A lone methionine sat among the polar side chains and leucines of the mostly helical site we are going to look at. It belonged to our target, a DUF3347 domain-containing protein from Chitinophagaceae.

The target sequence: MRKYMAIAALAILTSCGGSSENTPAQEAKKDEPLTQTKNSSDFNVKFTDLLNNYYHLKDAFVLSNSDMATSSASLLVTSADGLKLDEVKADSSIVEMAKGYLQTVSSEAKALGQEKDIEAKRKSFQIISDAMYDLVRTVRFDKDVVYHQFCPMAFNDAGAYWLSATADVKNPYFGRKMLTCGEVKDSIDFRGK

The starting design, a 90-residue minibinder: MKEKFKELKEMIAGAKTDEQTYALYAMLEALINEYIELDKEISEEEKGFLRRLAAQAKQQEPKTMLKQTKQITDLLEKEYERMEERLRAQ

Co-folded model of the target and the binder:
């Protein structure tokens, strides 16, 4: 089962690889609100703080600087613990899902700060990155574009994702060793929707 | 710079008011600028990283600003110590 779970993760990478350019919700964006942001200005300020601390953490790994990663992870914990998801205008079940992702971000950022080895910190960063991706989508963050990027060679060719504020690829798993290894897999853009 | 870090950390620990917090943030900002000029091997990416951390802290309410000022001060001290170690190894 655990071996299949890892292989199933690869199947996720191929998410219907031939899915006919077939995003089943090919126009999933058509199901999005057509009018305006659902989130308050106050929420967007605090979520932007959280997201920027995540980007600082990513940038620390691009620099391969363990102390910058530890410091950014500490800042990320602070912003995660201070974010109140009850301000999200959504069903309580959606709010509870977002709380779960936020808790994962906070707990893994704490674990990252306790790890001594930068490669172990990068494994925590992978978990944080996946939780942040789910969180951004769940709260339908609508202030800025968030790019979902992927390097297939990370972690002995298992592959790993991260988020970026820009489309430019700067790889946090390899830093300068393979700075441009990766590609934009998706962009999350709820602005004006 | 070593004495400036000690002084700033002591003042952060004793801070009680919003006005004190703003002043301590300004001292941190000055230390960042001093370190950036002092470290001849610092990259533009590293300068940008430090500046973005400070810029984000500046936008916070005072309680959060003080906490982030402390955290960034601790990081900057570690970066300064790393620079000093490089210079001693030359």
């Amino acid at each position: 089962m655990r071996k299949y779970m890892a292989i199933a993760a690869l199947a996720i990478l191929t998410s219907c690889g031939g899915s006919s350019e077939n995003t089943p919700a090919q126009e999933a964006k058509k199901d999005e609100p057509l009018t305006q942001t659902k989130n308050s200005s106050d929420f967007n300020v605090k979520f932007t703080d959280l997201l920027n601390n995540y980007y600082h953490l990513k940038d620390a790994f691009v620099l391969s600087n363990s102390d910058m990663a530890t410091s950014s992870a500490s800042l990320l914990v602070t912003s995660a613990d201070g974010l109140k998801l009850d301000e999200v205008k959504a069903d309580s079940s959606i709010v509870e899902m977002a709380k779960g992702y936020l808790q994962t971000v906070s707990s893994e950022a704490k674990a990252l700060g306790q790890e001594k080895d930068i490669e172990a910190k990068r494994k925590s960063f992978q978990i944080i990155s996946d939780a942040m991706y789910d969180l951004v989508r769940t709260v339908r963050f609508d202030k800025d574009v968030v790019y979902h990027q992927f390097c297939p060679m990370a972690f002995n060719d298992a592959g790993a994702y991260w988020l970026s504020a820009t489309a430019d690829v700067k790889n946090p798993y390899f830093g300068r060793k393979m700075l441009t290894c990766g590609e934009v897999k998706d962009s999350i853009d709820f602005r004006g929707k | 710079m070593k004495e400036k870090f000690k002084e700033l950390k002591e003042m952060i620990a004793g801070a009680k008011t919003d006005e004190q917090t703003y002043a301590l943030y300004a001292m941190l900002e000055a230390l960042i600028n001093e370190y950036i000029e002092l470290d001849k091997e610092i990259s533009e990416e590293e300068k940008g990283f430090l500046r973005r951390l400070a810029a984000q802290a500046k936008q916070q309410e005072p309680k959060t600003m003080l906490k982030q000022t402390k955290q960034i001060t601790d990081l900057l001290e570690k970066e300064y110590e790393r620079m000093e170690e490089r210079l001693r190894a030359q």

The binder faced the site with its third and fourth helices. Each mutant was made from the best design so far, which I'll call the baseline, and compared with it. All structures and binding effects here were computed, not measured, and they may be mistaken.

## Mutant 1: Q68W

We began in helix 4, where binder Q68 rested against target L75. The change Q68W left the modelled interface about as good as before, and was not kept. Tryptophan touched target N53 as well as L75, so a wider contact was apparently not enough.

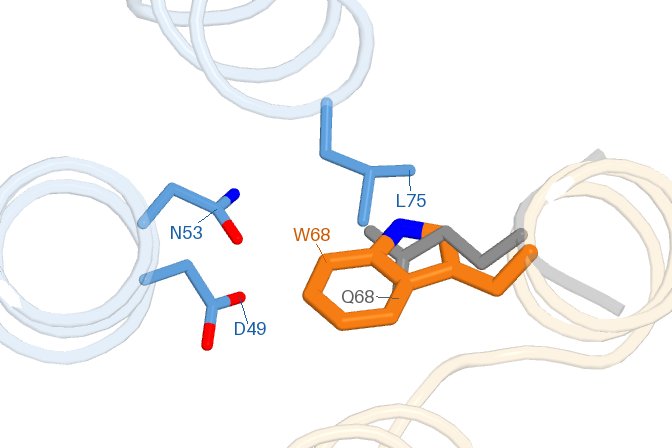
Q68W beside target D49, N53 and L75, with the old side chain gray, the new one orange and target residues blue. Dashes in these pictures mark polar contacts in a single prediction; the text follows the consensus of the predictions, so the two can differ.

## Mutant 2: R82K

Farther along that helix, R82K replaced an arginine that formed a salt bridge with target D67. The calculation favored it, and it became the baseline. Lysine made the same bridge, so the contacts alone did not explain the gain.

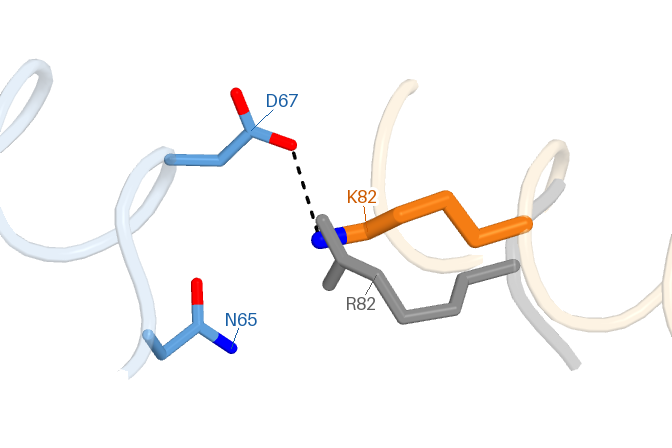
R82K with target N65 and D67.

## Mutant 3: K82Y

K82Y then exchanged that lysine, the partner of target D67, for an aromatic residue. The modelled interface deteriorated sharply, and lysine stayed. Tyrosine lay against D67 and hydrogen-bonded to it, while binder Q68 gained a hydrogen bond to target D49. These neutral side chains probably could not make up for the lost charge pair.

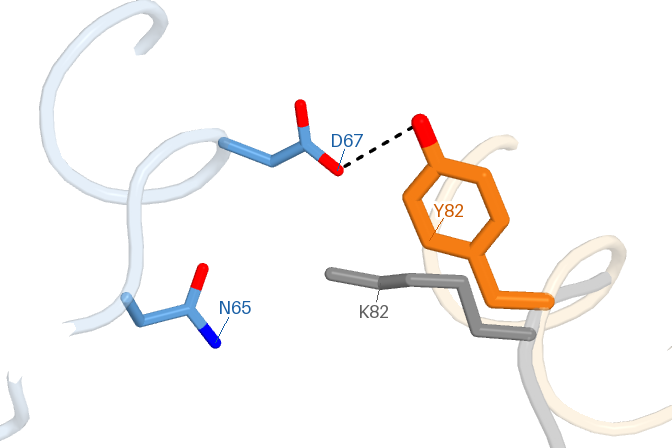
K82Y with target N65 and D67.

## Mutant 4: L75Q

The binder's own L75, in helix 4, nestled against target D67, M68 and S71. L75Q was strongly disfavored by the calculation and was dropped. The glutamine could not be placed reliably, so I can only suggest that its polar amide was costly to bury beside the methionine.

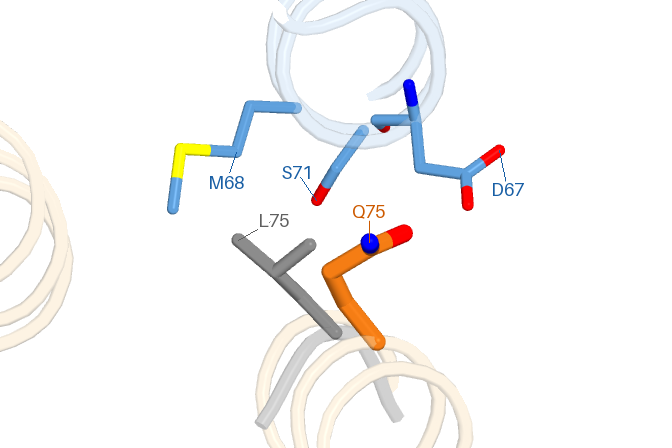
Binder L75Q with target D67, M68 and S71.

## Mutant 5: L50V

Over in helix 3, L50V shortened another leucine that touched target M68. The modelled interface deteriorated, so leucine remained. Valine only grazed the methionine, presumably for lack of reach, and a new contact between binder L53 and target L75 did not compensate.

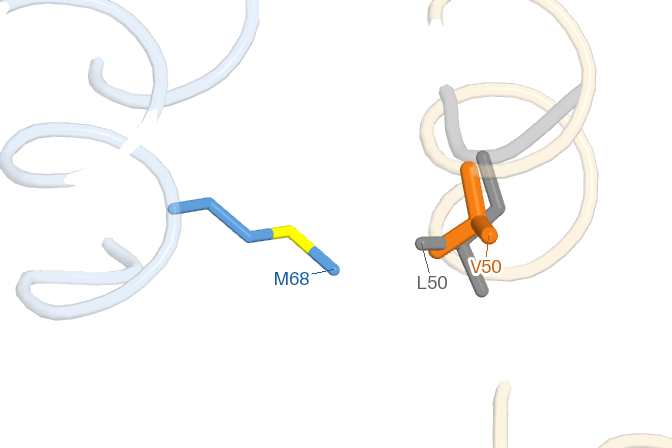
L50V beside target M68.

## Mutant 6: A13K

A13K put a charge in helix 1, where the alanine had no lasting contact with the target. The calculation was indifferent, and the baseline stood. Lysine found no steady partner either, probably because it lay too far from the site.

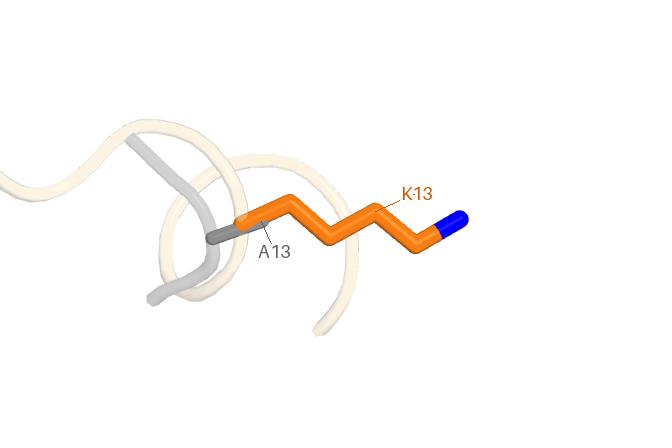
A13K, with no target residue near enough to draw.

## Mutant 7: K67T

Binder K67, in helix 4, only brushed target T78. With K67T the modelled interface neither improved nor deteriorated appreciably, and the change was set aside. Threonine brushed the same residue, which suggested that little depended on this contact.

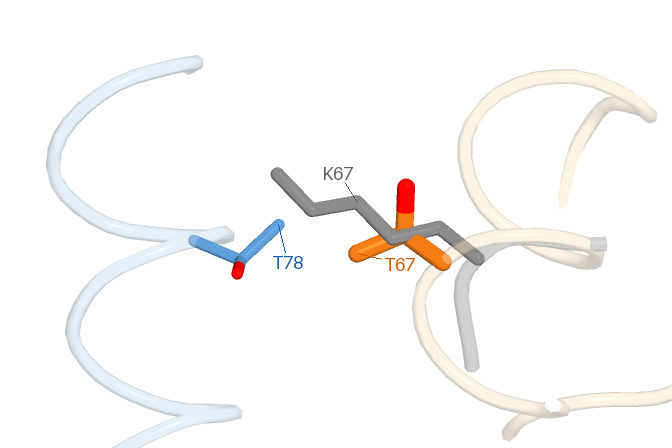
K67T beside target T78.

## Mutant 8: Q68Y

Q68Y brought us back to the binder glutamine that leaned on target L75. The modelled interface improved greatly, giving us a new baseline. Tyrosine lay against target D49, L75 and T78 and hydrogen-bonded to D49 and N53, while binder Q56 lost its bonds to N53 and the D49 backbone.

Recall that tryptophan had made no real difference here. Both offered an aromatic surface, so the likely advantage was tyrosine's hydroxyl, which could reach polar partners while the ring covered the leucine.

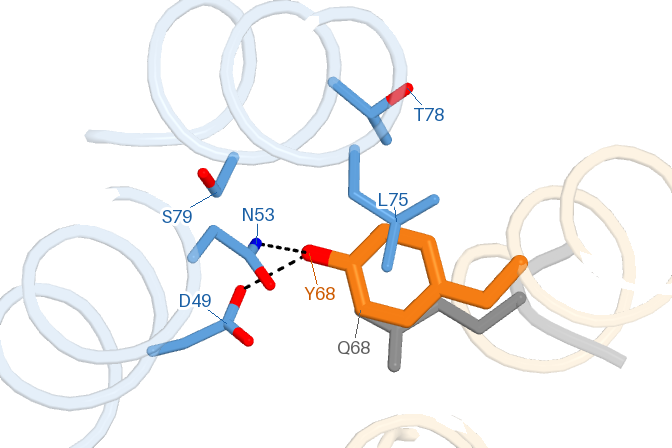
Q68Y among target D49, N53, L75, T78 and S79.

## Mutant 9: Q56D

In helix 3, binder Q56 still hydrogen-bonded to target D49 and H56. Q56D came out about even in the calculation and was not carried forward. Aspartate held only the H56 bond. Elsewhere, binder K78 and E79 gained contacts while E45, L50 and Q71 lost some, and these shifts may have cancelled out.

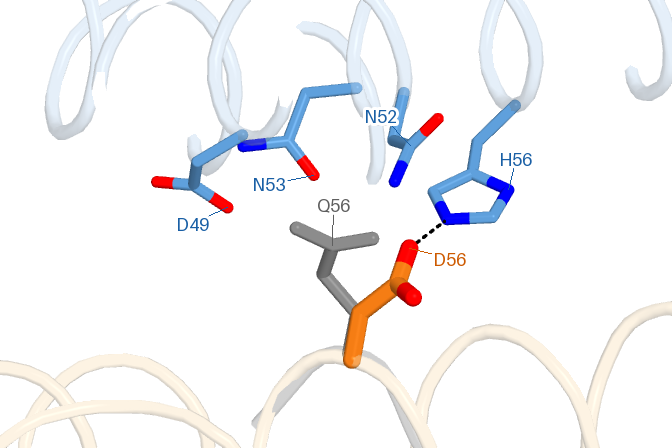
Q56D with target D49, N52, N53 and H56.

## Mutant 10: E61A

E61A trimmed a binder loop glutamate that had no stable partner on the target. The modelled interface was essentially unaffected, and the baseline stayed. Alanine had no partner either, so this charge seemed to matter little.

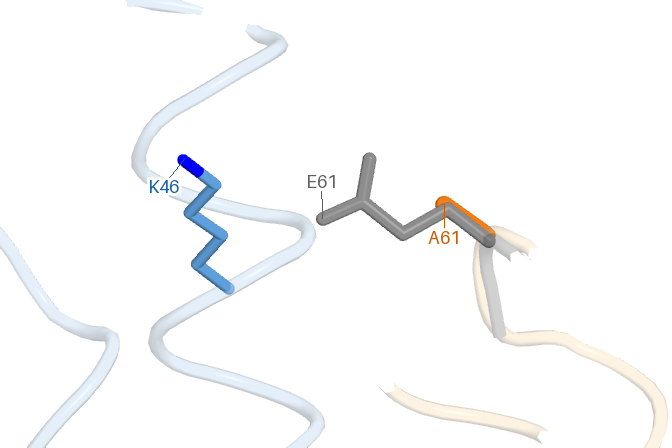
E61A near target K46.

## Mutant 11: E46F

Next, E46F placed a ring in helix 3, where the glutamate lay against target M68. The calculation disfavored it heavily, and it was discarded. Phenylalanine still touched M68, and binder Q56 and Q71 gained hydrogen bonds, but binder F49 lost contact with target D59, A60 and L63. The added bulk probably pushed F49, one helical turn away, out of its seat.

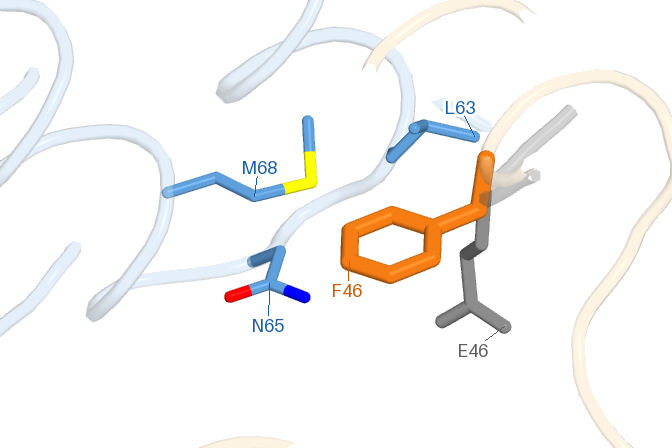
E46F with target L63, N65 and M68.

## Mutant 12: F49W

Binder F49 itself spanned target H56, D59, A60, L63 and M68. Enlarging it with F49W was neither favored nor disfavored, so phenylalanine remained. Tryptophan kept those contacts and added a hydrogen bond to the H56 backbone. Binder L53, Q56 and Q60 picked up contacts, while L50 lost target M68. There seemed to be room for a larger ring, but no net reward.

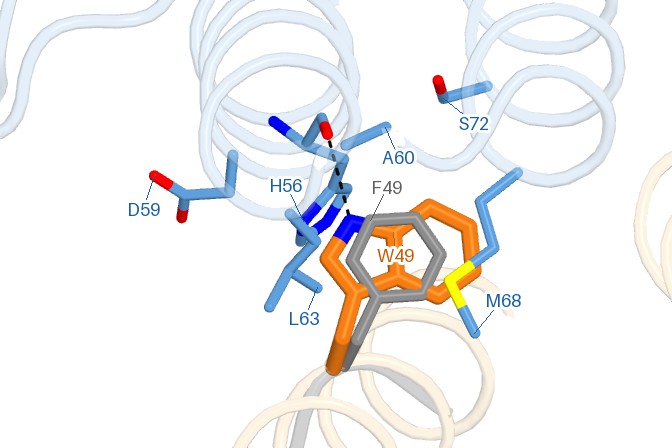
F49W among target H56, D59, A60, L63, M68 and S72.

## Mutant 13: Q71I

Q71I removed a helix 4 glutamine that touched target S74 and L75 and hydrogen-bonded to T78 and the S74 backbone. The modelled interface improved, and this mutant became the baseline. Isoleucine gave up those bonds and settled against target S71, S74 and L75. Binder Q56 regained its bonds to target N53 and the D49 backbone, and binder K78 met target D67, though binder E45 left target L63. Nonpolar packing beside a leucine was plausibly worth more than hydrogen bonds that water could also supply.

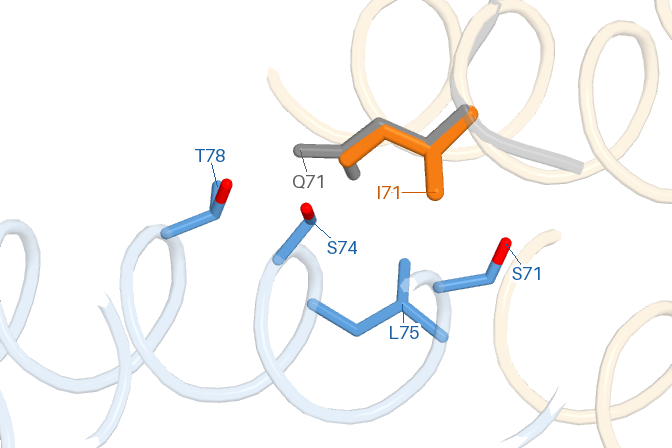
Q71I with target S71, S74, L75 and T78.

## Mutant 14: F49I

F49I swapped the binder's ring across target H56, D59, A60, L63 and M68 for a branched side chain. This was disfavored by the calculation and left behind. Isoleucine reached only D59 and M68, although binder E45 and R52 now touched target L63 and H56, respectively. Since tryptophan had been tolerated, the position probably needed a broad aromatic surface.

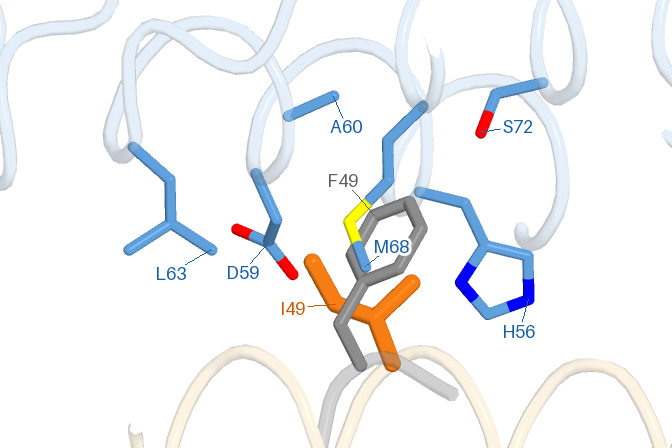
F49I among target H56, D59, A60, L63, M68 and S72.

## Mutant 15: R52H

Binder R52, in helix 3, formed a salt bridge with target D59. After R52H the modelled interface held roughly level, and arginine was retained. Histidine lost the bridge and only skimmed target H56. Perhaps that charge pair was exposed enough to water to contribute little.

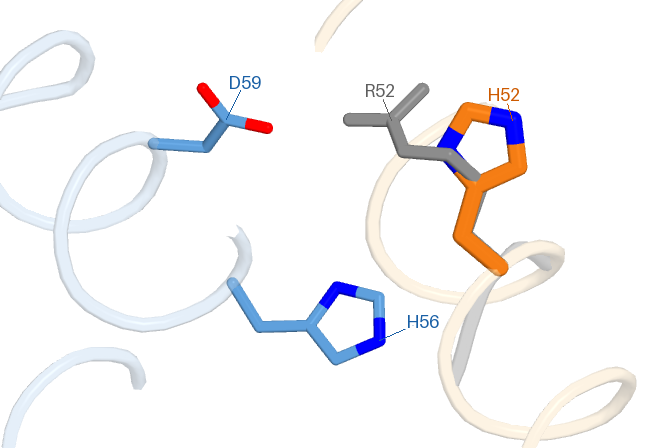
R52H with target H56 and D59.

## The final design and its lessons

The best design was mutant 13, carrying R82K, Q68Y and Q71I. The calculation strongly favored it over the start, and its interface was predicted with confidence.

Its sequence: MKEKFKELKEMIAGAKTDEQTYALYAMLEALINEYIELDKEISEEEKGFLRRLAAQAKQQEPKTMLKYTKIITDLLEKEYEKMEERLRAQ

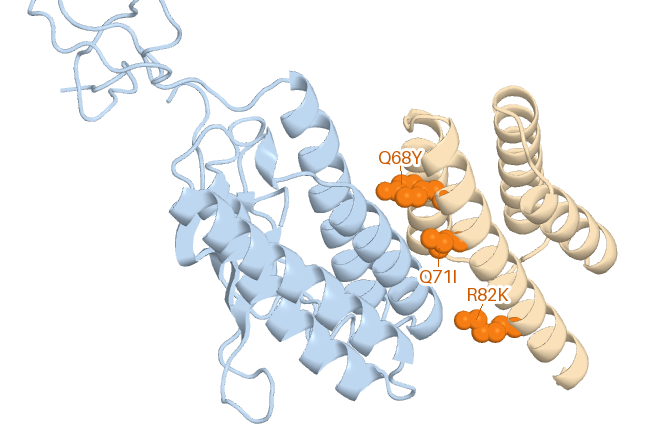
The final complex, with the target pale blue, the binder pale orange and side chains that differ from the start as orange spheres.

So what did this target want? Around its M68, the predictions favored a hydrophobic cluster from the binder: an aromatic ring at 49 and leucines at 50 and 75. Around target L75, they favored isoleucine at binder position 71 and tyrosine at 68, which also hydrogen-bonded to target D49 and N53. Opposite target D67, they favored a positive charge at 82, with lysine ahead of arginine.

The changes tried at binder positions 13, 52, 56, 61 and 67 made little difference. What the predictions warned against was shrinking the side chain at 49 or 50, putting a polar amide at 75, trading the charge at 82 for a ring, or crowding F49 with a bulky neighbor at 46.